Much of this site on FlgN, a protein from Mitsuokella, is a helical surface where nonpolar side chains lie among charged and polar ones. A binder had to cover the greasy patches without leaving their polar neighbours buried and unpaired. The structures and binding effects described here were computed, not measured in a laboratory.

Target sequence: MMKQNESIREAISILQEQAETLGLCLSRYRSLQALLREKQAWHGVAEATKEIEPLLARLAALVKRQQGFLADKGTARMTRFVVQQGAGSLRDTALRLIKRVAELETALRRESADAQMLLENSHHFAVFNINVMTAVKANETYVPPGAAETEHARGVKMFDANV

Starting nanobody: QVQLVESGGGLVQAGGSLRLSCAASRRTSSLNAMAWFRQAPGKEREFVAKINSRDGSTTYGDSVKGRFTISRDNAEYLVYLQMDSLKPEDTAVYYCAALEITGILGIPDIRFYWGQGTQVTVSS

Predicted starting complex, target first:
């Protein structure tokens, strides 16, 4: 009776925290890029990377929190759970948040990869032998046959924002 | 986490030699690179030398090229900086540094580690 509204509100709470944490990460990687482009002292770069570490830990915890929530609801994906809820403002809010989280994750992956490429091209470290981007991309282990689901199967996604 | 501890600093006459050591709490091969930096009073921290952990390749700052040599021990817990033909301008606190790049949730996790430094003083 009231449990359905509690479930969608919990989903919204999880999605809000995901969006907030992704936004903070994105801001930090943009700052790191700026430092790397302006020939800032390595001290500033090192301090910026220390600020990112707890945010990445929070993202990992939010992945686990979403997985636990979806397991409790018997649903594999947040999108699936949300579309099955009753029509109304709460469902609309959750759908908008899912889209926002997906957009922020995409931007974060791009900006963090750009920052890492800037670091790898630095004369201060041997960047040709450090390929974290390739190691990250190597988690794409699935080649879909025909109409198979592609994005989740092809790479690491923190949050299941599509399908 | 990696702890880095420098040693081997001291007072040396110009033209002399000194060998610095950096002890790491993990195998240095588990890190992307090891490096030495230095900082003289009132100056910015300056890159000195690095050694890539994967292929052992080395790179040197222009001011020390041909005089300094970075190396590592066979056990992979020590990195050395052999400093030859020392000049008064080499006087500084020398810092060992390490770079670790991993992935977490498909996002690069970039970490820098620094030692506390060891003083090198070159008298004229």

Numbering runs sequentially along each chain, not by an antibody scheme. The starting binder engaged the target mainly through its CDR3 loop. Each trial was compared with the reference, the best design up to that point.

## Trial 1: L105W+G106V

With L105W+G106V, binding was expected to decrease sharply relative to the reference. Binder L105 had rested against target L59, A60, V63 and M158, while G106 only grazed the target. Both replacements added bulk and may have crowded the loop, but the variant had no reliable pose to show this.

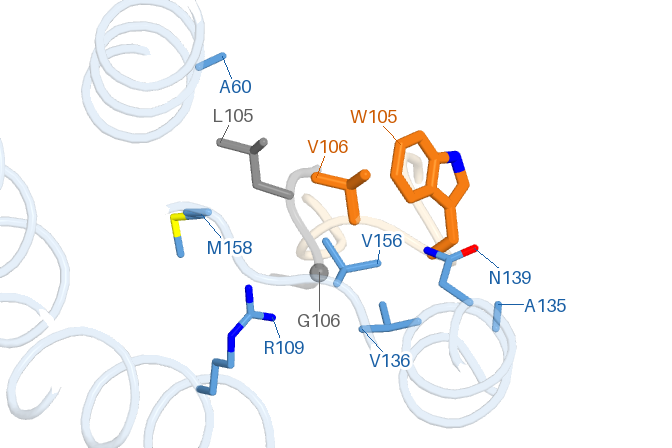
L105W+G106V overlaid on the reference pose near target A60, R109 and M158, with old side chains gray, new ones orange and target residues blue. Only one of the repeated predictions is pictured each time, with dashes for its possible hydrogen bonds; only those that persist from model to model count as bonds in the text.

## Trial 2: G106Y+F112Q

With G106Y+F112Q, the modelled complex seemed far more loosely bound, and its arrangement was uncertain. Binder F112 had nestled among target W42, V45, A46, T49, L119 and F125. Polar glutamine probably suited that largely nonpolar pocket poorly, though replacing the flexible glycine may also have hurt.

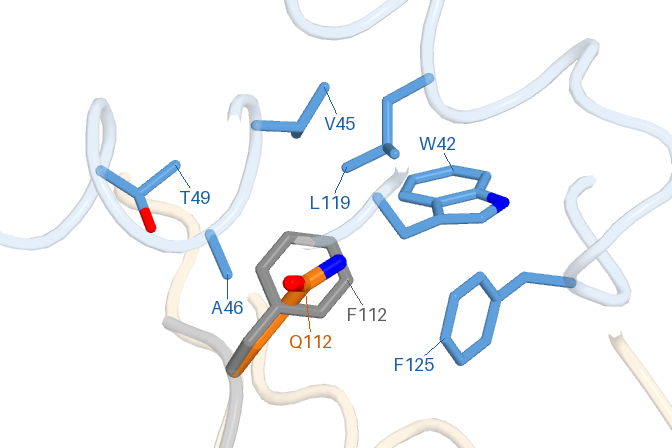
F112Q overlaid on the reference pose, with target W42, V45, L119 and F125.

## Trial 3: N52R+I110L

After N52R+I110L, the binder showed a predicted loss in affinity. In CDR2, R52 hydrogen-bonded to the backbone of target N129. Binder L110 kept target L119 and traded packing on T49 and Q116 for a backbone hydrogen bond to T49, while binder F112 also lost T49. The new bonds perhaps failed to repay the lost packing.

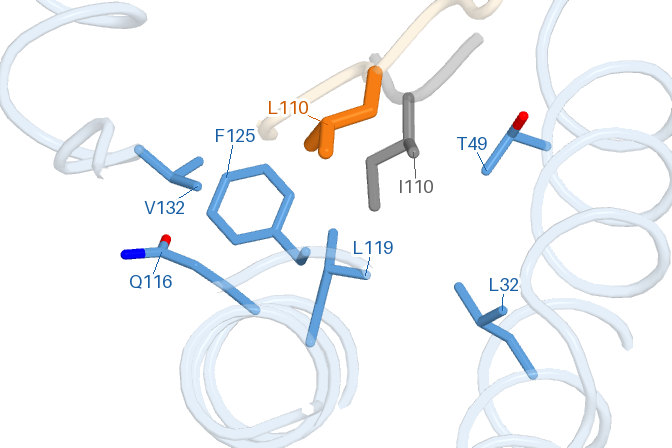
I110L with target T49, Q116 and L119.

## Trial 4: P108F+F112V

The computed outcome of P108F+F112V was a large loss, with no dependable pose. Binder P108 had lain against target S112 and Q116, its backbone hydrogen-bonded to Y29. Phenylalanine gave up proline's rigidity, and valine was probably too small for the pocket at 112.

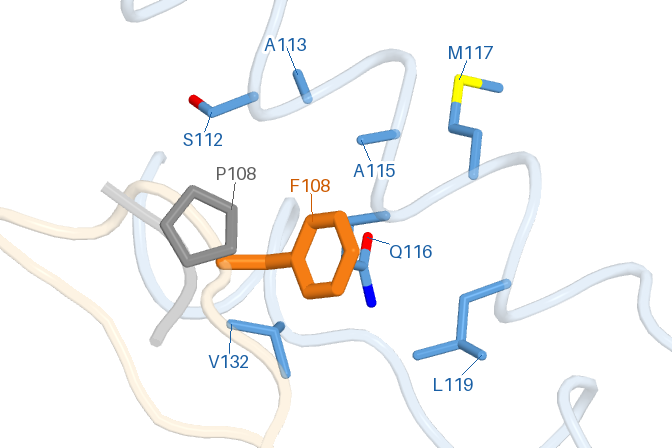
P108F overlaid on the reference pose, with target S112, A115 and Q116.

## Trial 5: A33T+I101R

Given A33T+I101R, the binder was predicted to bind worse. Binder R101 exchanged packing on target V132 for a salt bridge with E120, and T33 in CDR1 reached target F128. However, the pose shifted and binder L105 left target A60. Exposed salt bridges often earn little, because water already satisfies both charges.

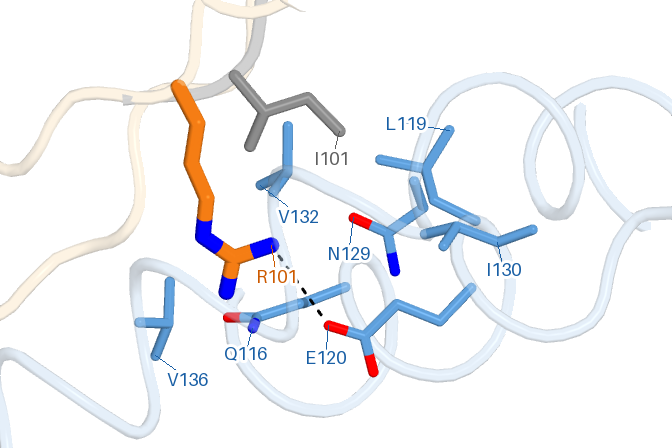
I101R with target E120 and V132.

## Trial 6: N52M+R111G

Here N52M+R111G greatly lowered predicted binding and left the pose unresolved. Binder N52 had hardly met the target, whereas R111 had packed against target E53 and formed a salt bridge with it. Glycine could do neither, making it the likelier cause.

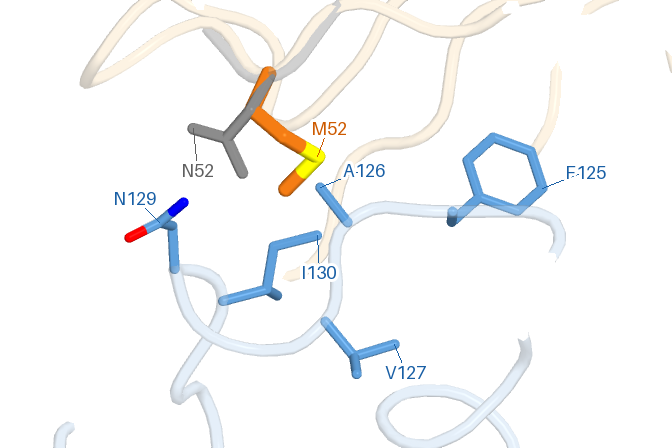
N52M overlaid on the reference pose, with target N129 and I130.

## Trial 7: K50F+I110Q

With K50F+I110Q, binding was expected to fall steeply, and no trustworthy pose emerged. Binder K50 had made no steady target contact, but I110 had sat against target T49, Q116 and L119. Glutamine may have been too polar there, although the phenylalanine could share the blame.

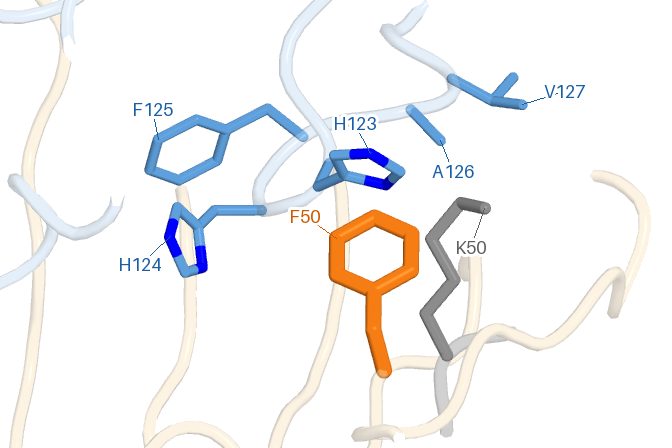
K50F with target H123, H124 and F125.

## Trial 8: P108R+R111P

With P108R+R111P, the modelled complex seemed much looser, and the binder could not be placed reliably. The swap removed the charge partner of target E53 and moved proline's backbone constraint along CDR3, plausibly distorting the loop.

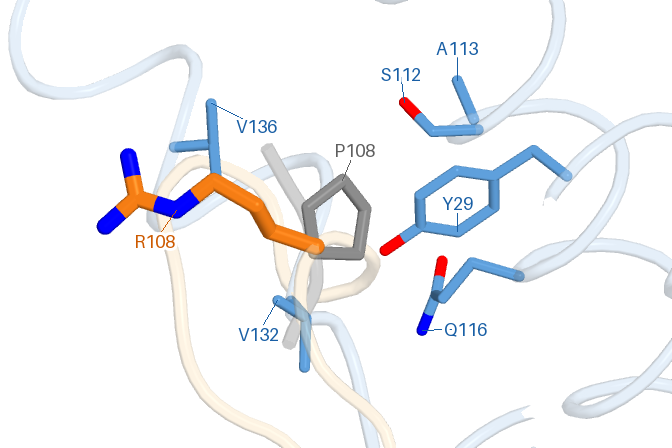
P108R overlaid on the reference pose, with target Y29, S112 and Q116.

## Trial 9: G103T+L105V

After G103T+L105V, the binder showed a predicted gain in affinity. Binder T103 packed against target V143, adding contact where glycine had offered almost none. The shorter V105 gave up target L59 and V63 but retained A60, M158 and the backbone hydrogen bond to R109. The pose shifted, bringing binder T59 onto target H123. Either change could have produced the better fit, and this variant became the reference.

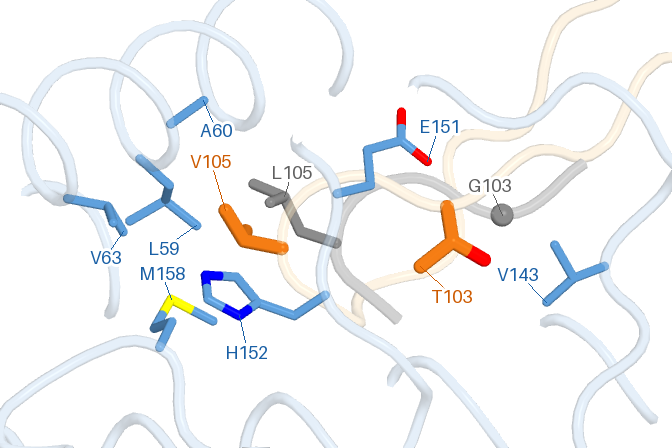
G103T+L105V with target A60, V143 and M158.

## Trial 10: T59S+R111N

The computed outcome of T59S+R111N was a loss. Binder S59, lacking threonine's methyl group, let go of target H123, and N111 only brushed target E53. In the shifted pose, binder D109 came close to E53, so an attraction between opposite charges appeared to give way to repulsion.

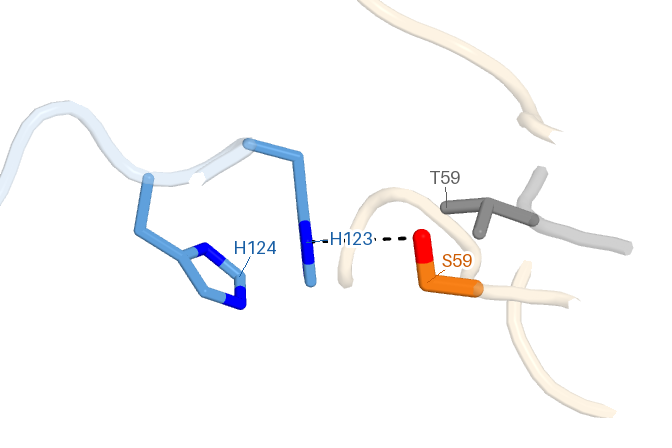
T59S with target H123 and H124.

## Trial 11: V105S+P108T

Given V105S+P108T, the binder was predicted to bind about equally well. Binder S105 lost target A60 but kept M158 and R109. Binder T108 preserved proline's contacts and added hydrogen bonds to target S112 and Q116. As the pose moved, other contacts came and went, and gains apparently balanced losses. The reference stayed.

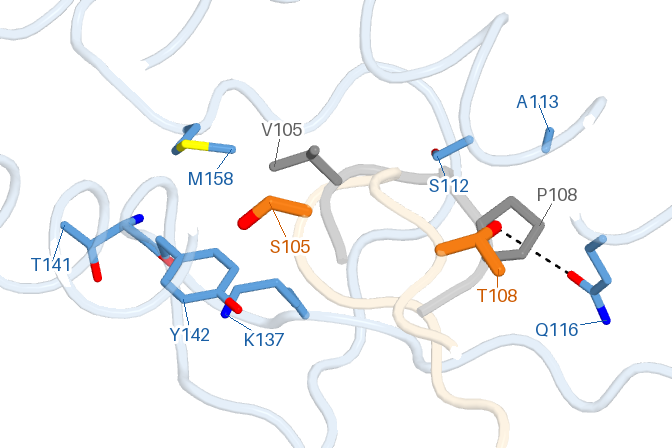
V105S+P108T, with the old binder overlaid on the new pose, near target S112, Q116 and M158.

## Trial 12: I101V+G106F

Here I101V+G106F lowered predicted binding. Binder V101 moved from target Q116 and E120 to I130. Binder F106 packed against target E105, L108, R109 and M158, but the pose shifted. The backbone hydrogen bonds from binder 105 and 106 to target R109 vanished, as did the salt bridge to target E53, perhaps outweighing the added packing.

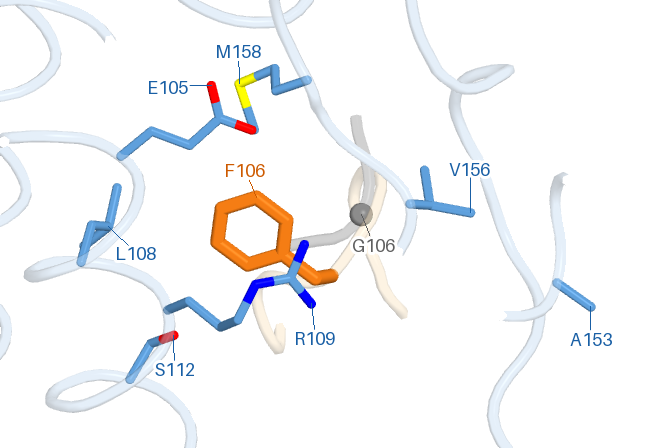
G106F with target E105, L108, R109 and M158.

## Trial 13: N32I+F112Y

With N32I+F112Y, binding was expected to decrease. Binder I32 reached target V132. In a shifted pose, Y112 kept target V45, A46 and L119 and met F125 and F128, but lost W42 and T49. Its hydroxyl may have been awkward in this greasy pocket.

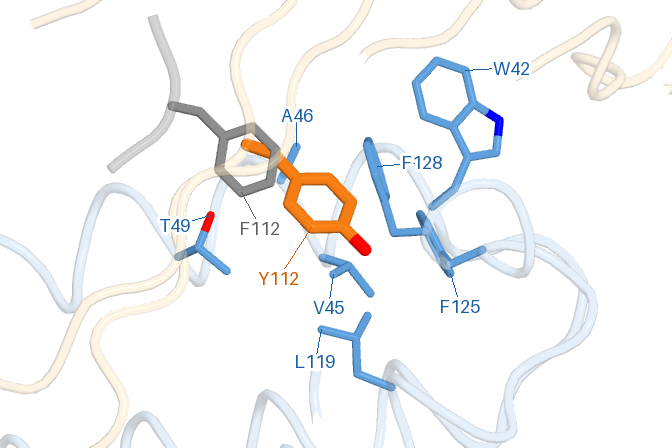
F112Y with target W42, V45, A46 and L119.

## Trial 14: I104R+I110L

With I104R+I110L, the modelled complex seemed more tightly bound, and both changes entered the reference. Binder R104 kept target L56 and added A57, presumably using its hydrocarbon stem. Binder L110 left target T49 but held L119 and gained Y29, A115 and Q116. Binder V105 regained target L59 while losing its hydrogen bond to R109. I110L had accompanied a predicted loss in trial 3, so its partner change or the altered background probably mattered.

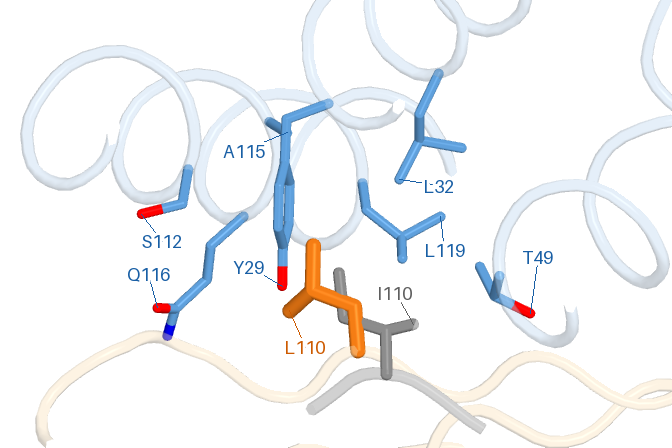
I110L with target Y29, A115, Q116 and L119.

## Trial 15: L99N+L110R

After L99N+L110R, the binder showed a large predicted loss in affinity. Binder N99 left target L119 for F128, and R110 made only glancing contacts as the pose shifted. Both leucines had covered L119, a patch that polar replacements probably matched poorly.

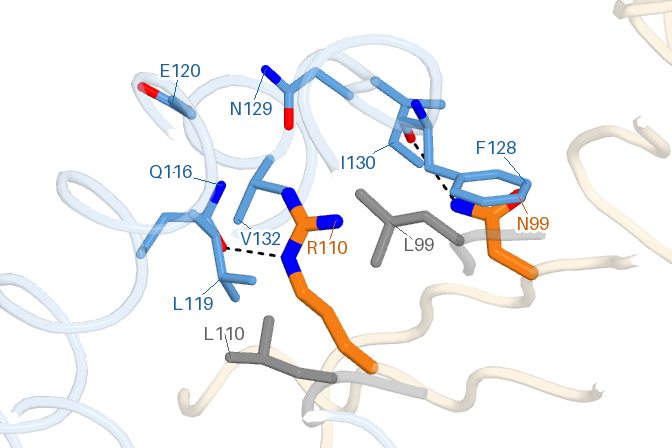
L99N+L110R with target Q116, L119 and F128.

## Trial 16: L99R+R111E

The computed outcome of L99R+R111E was a severe loss, without a credible pose. Arginine put a charge where binder L99 had met target L119, and glutamate replaced the positive partner of target E53 with a like charge. Either could have been disruptive.

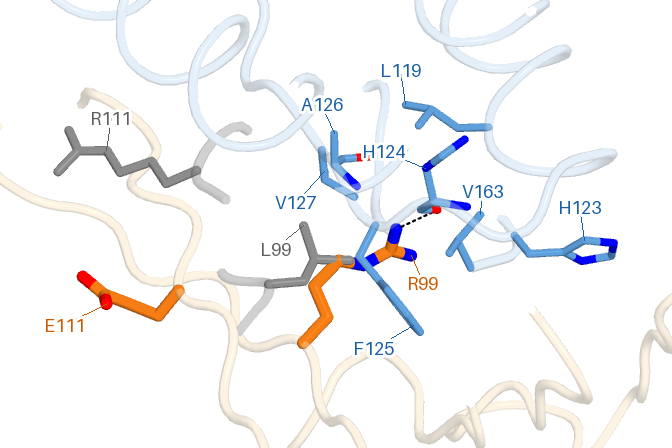
L99R+R111E with target L119, H123 and F125.

## What the target wants

The best design carried G103T, I104R, L105V and I110L. It was predicted to bind far better than the start, with a confidently modelled interface.

Final sequence: QVQLVESGGGLVQAGGSLRLSCAASRRTSSLNAMAWFRQAPGKEREFVAKINSRDGSTTYGDSVKGRFTISRDNAEYLVYLQMDSLKPEDTAVYYCAALEITTRVGIPDLRFYWGQGTQVTVSS

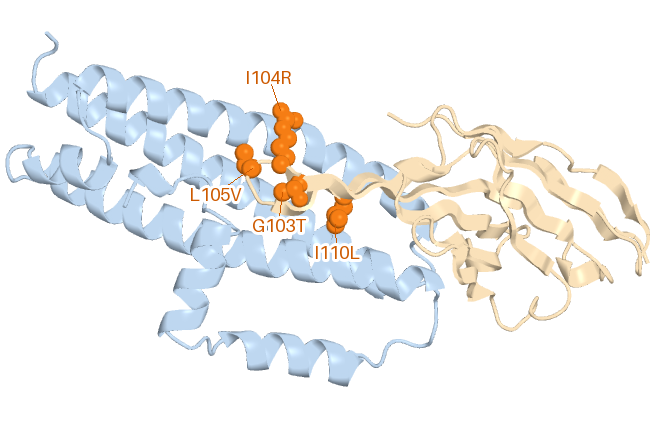
The final complex, with the target pale blue, the binder pale orange and side chains that differ from the start as orange spheres.

Because changes came in pairs, preferences at single positions remain inferences. The predictions favor a nonpolar CDR3 core: binder F112 against target W42, V45 and A46, leucines at binder 99 and 110 over target L119, and binder I101 along target Q116 and E120. Binder I107, never varied, lay among target Y29, L56, L108 and M158. Outside CDR3, binder F37 and W114 also covered target W42, while F47, K50 and T59 met the target around H123 and H124.

They also favor binder R111 opposite target E53, glycine at binder 106 beside target R109, and a compact residue at binder 108, proline or possibly threonine. Binder T103 with V105 fared well, as did R104 with L110. Changes to avoid appear to be added bulk at binder 105, 106 or 108, polar side chains at 99 or 110, and replacement of R111 or F112.